# An antibody Fv against a Seminavis phase kinase-associated protein

The site on Phase kinase-associated protein 1 from Seminavis robusta posed a mixed chemical problem. Its helices presented a greasy surface bordered by asparagine and arginine, and nearby lay an acidic stretch rich in alanine and glycine. An antibody had to cover the hydrocarbon while satisfying the polar groups around it. All structures and effects on binding described here came from computation, not measurement.

Target sequence: MAESGVVNLESREGECFEVPVKVARLSQMIDEMFDEDEDMEDKKVPLPNVSADVLRKVIAFGKHYQEEQMTPIQTPLKSSNIDDLVQKWYAEFVDLPQKQLFELVAAANYLNIKPLLDLTVLAVSILIKGKSAGELREIFNVTSDAADGEGDAAAAGNADGDN

Starting Fv: VH: QVQLVQSGAEVKKPGSSVKVSCKASGDTINNYVFSWVRQAPGQGLEWMGGINPIFGFINYAPKFQDTVTITADKSTNTVYMEMRSLRSEDTAVYYCASDKTLAIVTVAFGPWGQGTLVTVSS VL: QSALTQPASVSGSPGQSITISCTGTSSDIGFSDYVSWYQQHPGKAPKLMIFDVSKRPSGVSNRFSGSKSGNTASLTISGLQVEDEADYYCSSELEDEPAVVFGGGTKLTVL

Backbone model:
């Protein structure tokens, strides 16, 4: 019998997802909210740093993780082939365009989902292995604006408060 | 935004080592690139190296590559710089500085630690 | 490690505008759109004033502006105030390695 509660996760865009409590509590950030609030079930948890597309992937990961937990990733890496390091579903899960992969790293870190963070960091580590400095700059520079959520903050004219 | 608090001043003998800590609060170090920058008395800023903690990617200026080790510890949310084989010329204020980015390197250091004076004398 | 070239000192009177230059090579300033400027008062840590050549962090006065032409970046401070008296440093990334280089620094005196 599945735990009966759900939690509503709201993406940056305002799209809501109904997620089983068991799946949502894979996030240590969300898990700690349940420890503090007995009414956390049925409540909306806004995730302003996570897009709807990324949140769908996070939820899909969490649901599969409940069915088949990921094999712990061993270090140092014994292979550059991800299929030798994790089960096929997880290897396929991170076979993503670079932009989406970095967005997923950021979401896993924000939500504090250790197995997802381990998997996505592994995928980035394989991606960058053997790259030149110029190639690394291109890989990381292309993803900076999307992955870290950095915007051009217009300088507000409030200089008096900064000294 | 992260706040950076560094370990206290140190007095060292030539030939010894020093390990300076930089504790972050308000956010996880995994969101940031960190650099160590030193400033000898009356001198300018000198970049020593940096770390991207989430990926464990570390870069050193060539001058420091053989004597400096930069590390990060997520469990304590702290970045470290250890300098070995200290000389009197290594007397300086050592700063940690950071930028909220997943890039490998940055020059846009917003948050800075308060600095750690390391004095190397006999 | 080669420093970017800055004038050793610059001076101005309150209300004036001043410009501090930062000259490098095609392998740093000329290569990169990632140029930053820092203000440092005596005994204090540096403060980021400009990043990405011309952008201001939140809370930095619009009296501070940055630009770049060729291998030279410039910091302009308009409406000079006594509190602007400090050391100023530029920085750039390098073309061929993930590393940072600073300028030698400029002492700004407000007369």

Residues are numbered sequentially along each chain, and the antibody's are marked heavy or light. At the start, heavy Ile54, Phe55, Phe57 and Ile104 covered the hydrophobic surface, heavy Asn30 and Asn31 hydrogen-bonded to target Asn109, and light-chain loops gathered around target Arg137. Each step was compared with the parent sequence, the best design up to that point.

## Heavy CDR3

The first step put phenylalanine in place of heavy Leu102, which grazed target Phe140 and Ala147. The variant was expected to be a weaker binder and was set aside. The ring lay against target Phe140 and Thr143, but the antibody moved, suggesting that the extra bulk came at a cost to the overall fit.

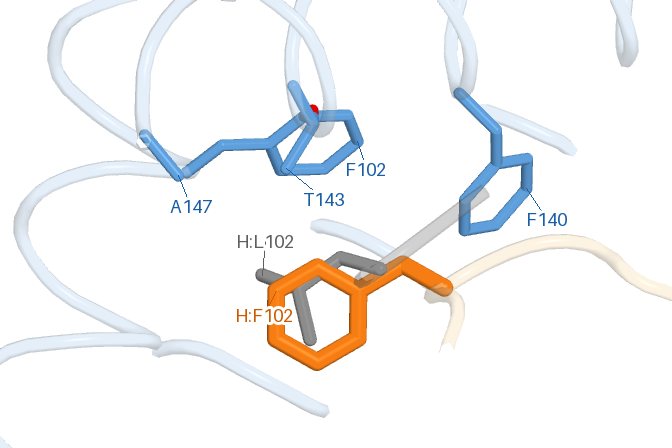
Phenylalanine in place of heavy Leu102 near target Phe102, Phe140, Thr143 and Ala147, with the old side chain gray, the new one orange and the target blue. Only one of the repeated predictions is pictured each time, with dashes for its possible hydrogen bonds; a bond that most other predictions lack is treated as absent in the text.

Next came tryptophan in place of heavy Asp99, which had no lasting contact with the target. Predicted binding was essentially unchanged, so aspartate stayed. The indole reached target Ala146 in a different binding arrangement, apparently with no net benefit.

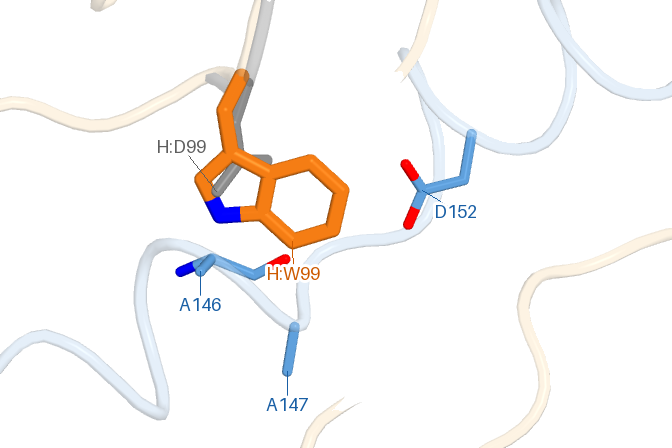
Tryptophan in place of heavy Asp99 near target Ala146, Ala147 and Asp152, with the old binder overlaid on the new pose.

## The light chain around target Arg137

Step three combined tryptophan in place of light Phe31, valine in place of light Lys55 and methionine in place of light Glu97. Phe31 had rested against target Arg137, Glu97 had formed a backbone hydrogen bond with it, and Lys55 had made no regular contact. The result was a large predicted loss, and the variant was dropped. It could not be placed reliably on the target. A bigger ring or the removal of a nearby negative charge may have disturbed the arginine's surroundings, but the causes could not be separated.

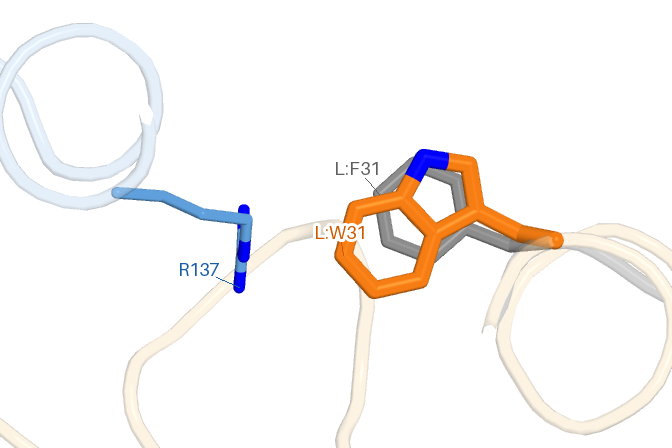
Tryptophan in place of light Phe31 beside target Arg137, with the variant overlaid on the earlier design's pose.

## Heavy CDR1 and CDR2 on the helices

Step four introduced arginine in place of heavy Asn30, leucine in place of heavy Ile54 and valine in place of light Asp52. Asn30 had hydrogen-bonded to target Asn109, Ile54 had touched target Val105, Asn109 and Leu117, and Asp52 had no consistent partner. Together they were predicted to improve binding, and this became the parent sequence. In a shifted complex, Arg30 bonded to both the side chain and backbone of Asn109, Leu54 lay against Asn109 and Leu117, and Val52 remained unengaged. Arginine's reach and hydrogen-bond donors offered a plausible explanation, although this step could not credit any single replacement.

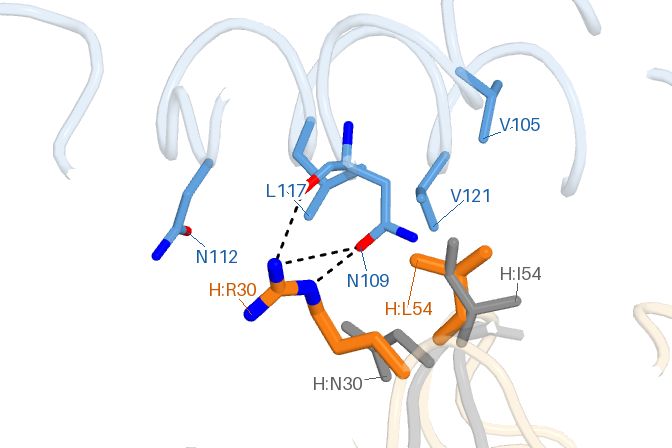
Leucine in place of heavy Ile54 and arginine in place of heavy Asn30, with target Val105, Asn109, Asn112, Leu117 and Val121.

Heavy Phe55 sat among target Val105, Val121, Val124 and Phe140. Step five put leucine in its place, along with histidine in place of light Glu95, whose backbone bonded to target Arg137, and leucine in place of light Asp96, which brushed target Ala133. This combination was expected to be a far weaker binder and was discarded. No dependable complex emerged. Leucine may have underfilled the ring's pocket, or the light loop may have needed its acidic residues near the arginine.

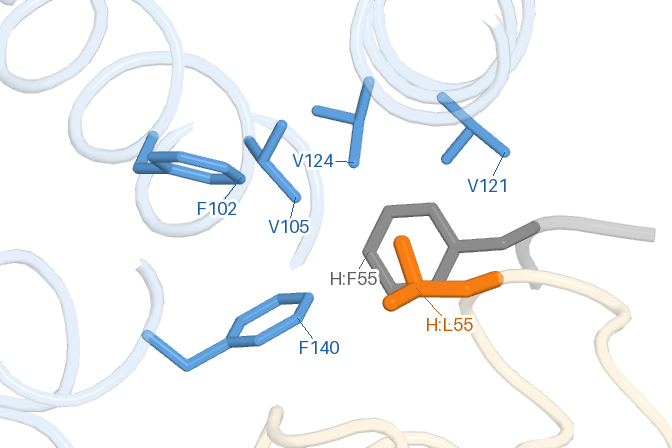
Leucine in place of heavy Phe55, with target Phe102, Val105, Val121, Val124 and Phe140.

Step six tested serine in place of heavy Arg30, the partner of target Asn109. This alone was predicted to impair binding severely, so arginine remained. The model no longer settled on a trustworthy complex. Both asparagine and arginine had reached Asn109 from here, and serine was probably too short to do so.

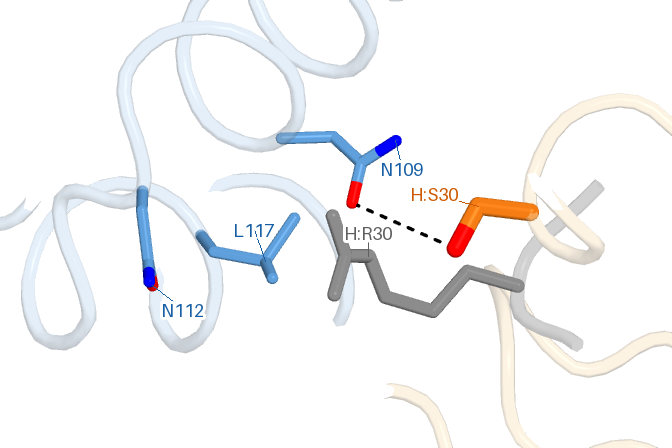
Serine in place of heavy Arg30, with target Asn109, Asn112 and Leu117.

## Heavy CDR3 and the neighboring loops

Step seven again put tryptophan in place of heavy Asp99, which still lacked a stable contact. On this parent sequence it brought a predicted gain and was adopted. The antibody bound in a different arrangement, with the indole against target Gly151. Removing a negative charge near the acidic stretch may have helped, but that would also have applied in step two. The benefit seemed to depend on the replacements acquired in between.

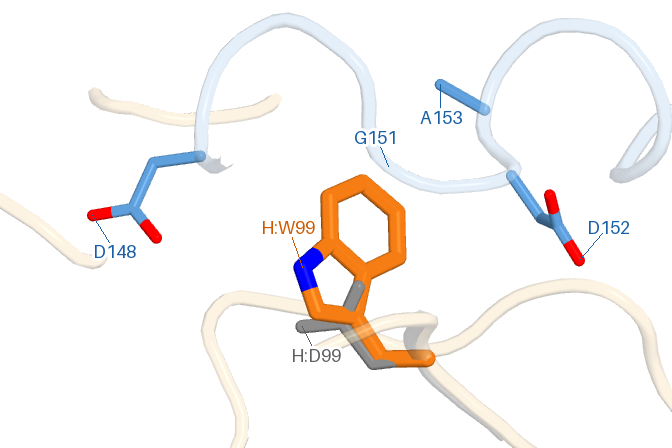
Tryptophan in place of heavy Asp99 near target Asp148, Gly151, Asp152 and Ala153, with the old binder overlaid on the new pose.

Step eight put asparagine in place of heavy Arg30, aspartate in place of heavy Trp99 and threonine in place of heavy Val107. The first two had engaged target Asn109 and Gly151 respectively, while Val107 had no persistent contact. A large predicted loss followed, and the parent sequence stood. In a rearranged complex, Asn30 bonded to Asn109 but lost the link to its backbone, Asp99 only skimmed target Gly157, and Thr107 found no partner. This was consistent with Arg30 and Trp99 being useful, though threonine may have contributed to the loss.

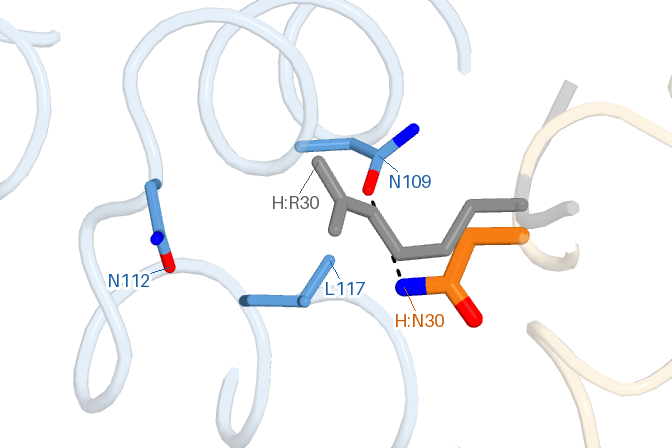
Asparagine in place of heavy Arg30, with target Asn109, Asn112 and Leu117.

Step nine brought aspartate in place of heavy Leu54, methionine in place of heavy Ile104 and valine in place of light Tyr34. Leu54 had by then settled against target Leu117 and Val121, Ile104 covered target Leu136 and Phe140, and Tyr34 made no sustained contact. The variant was expected to be a much weaker binder and went no further. Its position on the target was uncertain. Burying a carboxylate against hydrocarbon was the likeliest problem, though it was never tested alone.

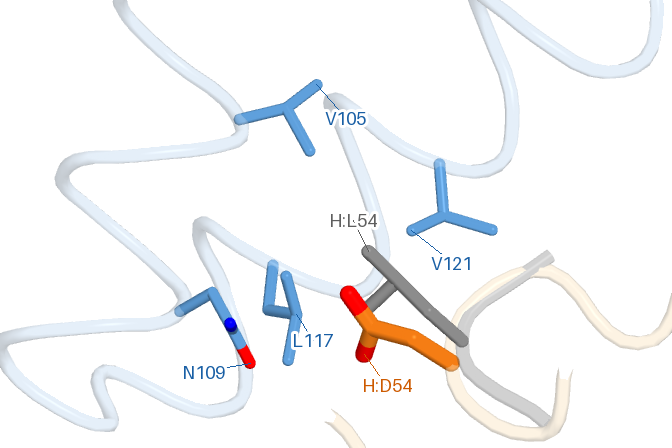
Aspartate in place of heavy Leu54 near target Val105, Asn109, Leu117 and Val121, with the variant overlaid on the earlier design's pose.

Aspartate in place of heavy Gly110, which lightly touched target Ala156, made up step ten. Predicted binding held about level, and glycine was retained. The antibody shifted and the aspartate had no regular partner, suggesting a peripheral position where a charge could remain in water.

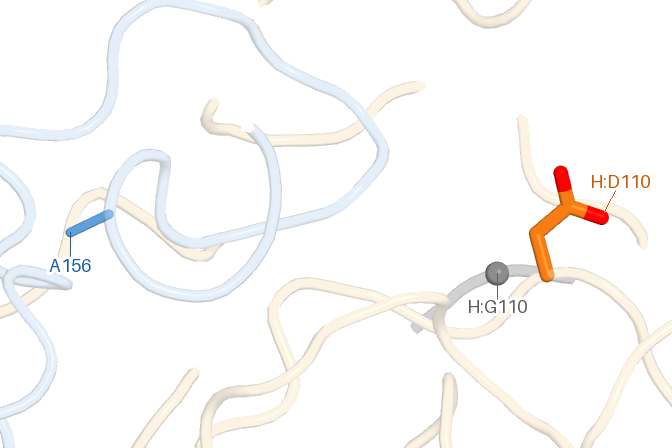
Aspartate in place of heavy Gly110, with target Ala156.

Step eleven put tyrosine in place of heavy Thr101, which had not engaged the target. It was predicted to impair binding sharply and was rejected. Tyrosine made no lasting contact either, but the complex shifted: heavy Phe57 moved from target Leu136 to Ile128, heavy Trp99 left target Gly151, and heavy Leu102 left target Ala106. The large ring may have reshaped the loop and displaced its neighbors.

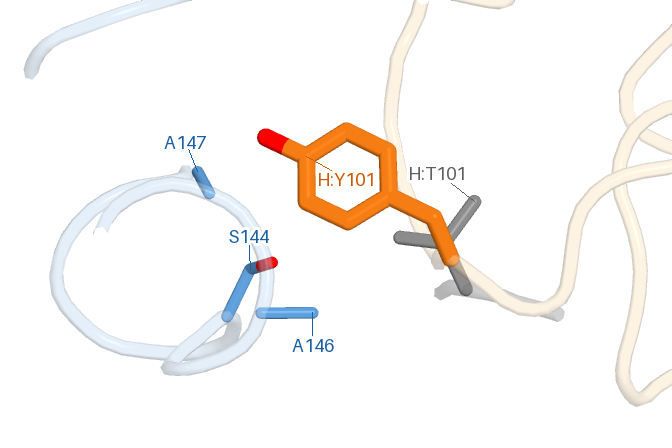
Tyrosine in place of heavy Thr101 near target Ser144, Ala146 and Ala147, with the old binder overlaid on the new pose.

## The edge at target Asn109

Step twelve tried lysine in place of heavy Asn31, which hydrogen-bonded to target Asn109. The predicted loss was large, so asparagine stayed. Lysine merely brushed Asn109, and as the antibody moved, heavy Trp99 lost target Gly151. Heavy Arg30 gained a bond to Asn109 through its own backbone, evidently too little to compensate. The compact amide probably supplied a geometry that a long, flexible amine could not.

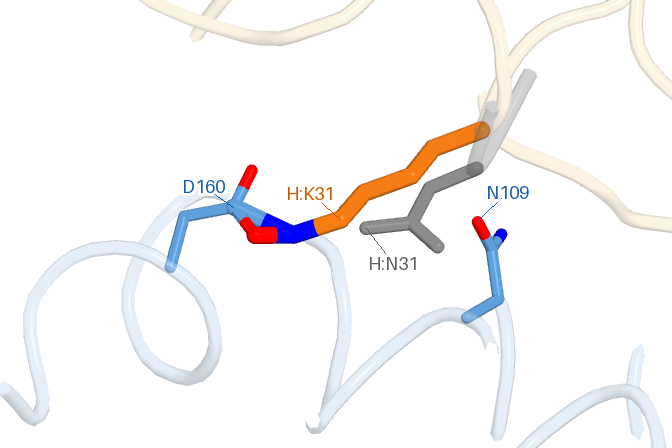
Lysine in place of heavy Asn31, with target Asn109 and Asp160.

## Light CDR1 and CDR3

Step thirteen put methionine in place of light Tyr34, which had no steady partner. Little change in binding was predicted, and the parent sequence was kept. After some repositioning, methionine grazed target Val142 and Thr143, contacts presumably too slight to matter.

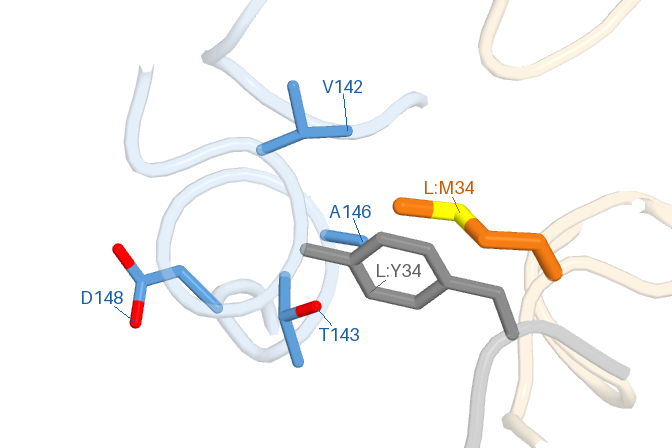
Methionine in place of light Tyr34, with target Val142, Thr143, Ala146 and Asp148.

Step fourteen placed leucine in place of light Pro98, which just reached target Ala133. This variant was expected to be a stronger binder and became the parent sequence. Leucine nestled against target Ala133, Leu136 and Arg137, probably extending hydrophobic coverage along that helix. Heavy Trp99 gave up target Gly151 and lay against Ala153, so the glycine contact appeared dispensable.

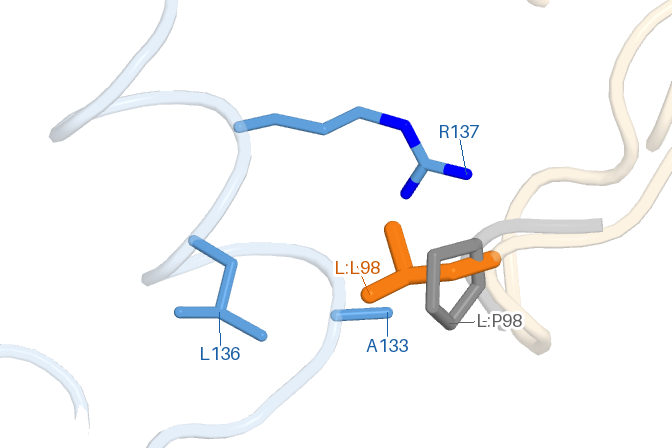
Leucine in place of light Pro98, with target Ala133, Leu136 and Arg137.

## What the target wants from a binder

The best design came from step fourteen and carried heavy Arg30, Leu54 and Trp99 with light Val52 and Leu98. It was expected to be a far stronger binder than the starting Fv, and its interface was modelled with confidence.

Final Fv: VH: QVQLVQSGAEVKKPGSSVKVSCKASGDTIRNYVFSWVRQAPGQGLEWMGGINPLFGFINYAPKFQDTVTITADKSTNTVYMEMRSLRSEDTAVYYCASWKTLAIVTVAFGPWGQGTLVTVSS VL: QSALTQPASVSGSPGQSITISCTGTSSDIGFSDYVSWYQQHPGKAPKLMIFVVSKRPSGVSNRFSGSKSGNTASLTISGLQVEDEADYYCSSELEDELAVVFGGGTKLTVL

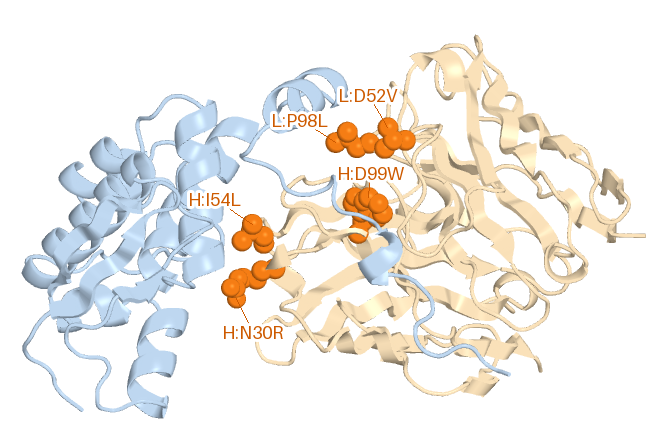
The whole final complex, with the target pale blue, the binder pale orange and side chains that differ from the start shown as orange spheres.

The predictions favored a hydrophobic center with well-matched polar edges. Heavy Phe55 supplied a ring for target Val105, Val121, Val124 and Phe140, and heavy Leu54 an aliphatic side chain for target Leu117 and Val121. Heavy Phe57, heavy Ile104 and light Leu98 converged on target Leu136. Of these binder residues, only Leu98 had its contribution isolated by a single replacement.

At target Asn109, the predictions favored a long hydrogen-bond donor at heavy position 30 and an amide at heavy 31. Target Arg137 was held by a salt bridge from light Glu93, backbone hydrogen bonds from light Leu94 and Glu95, and the nonpolar surfaces of light Phe31 and Leu98. Tryptophan was favored at heavy 99, but only once the step-four replacements were present.

The predictions argued against serine at heavy 30, lysine at heavy 31, tyrosine at heavy 101 and phenylalanine at heavy 102. With less certainty, because those replacements came in groups, they also discouraged a charge at heavy 54, a smaller side chain at heavy 55 and the removal of acidic residues from light CDR3.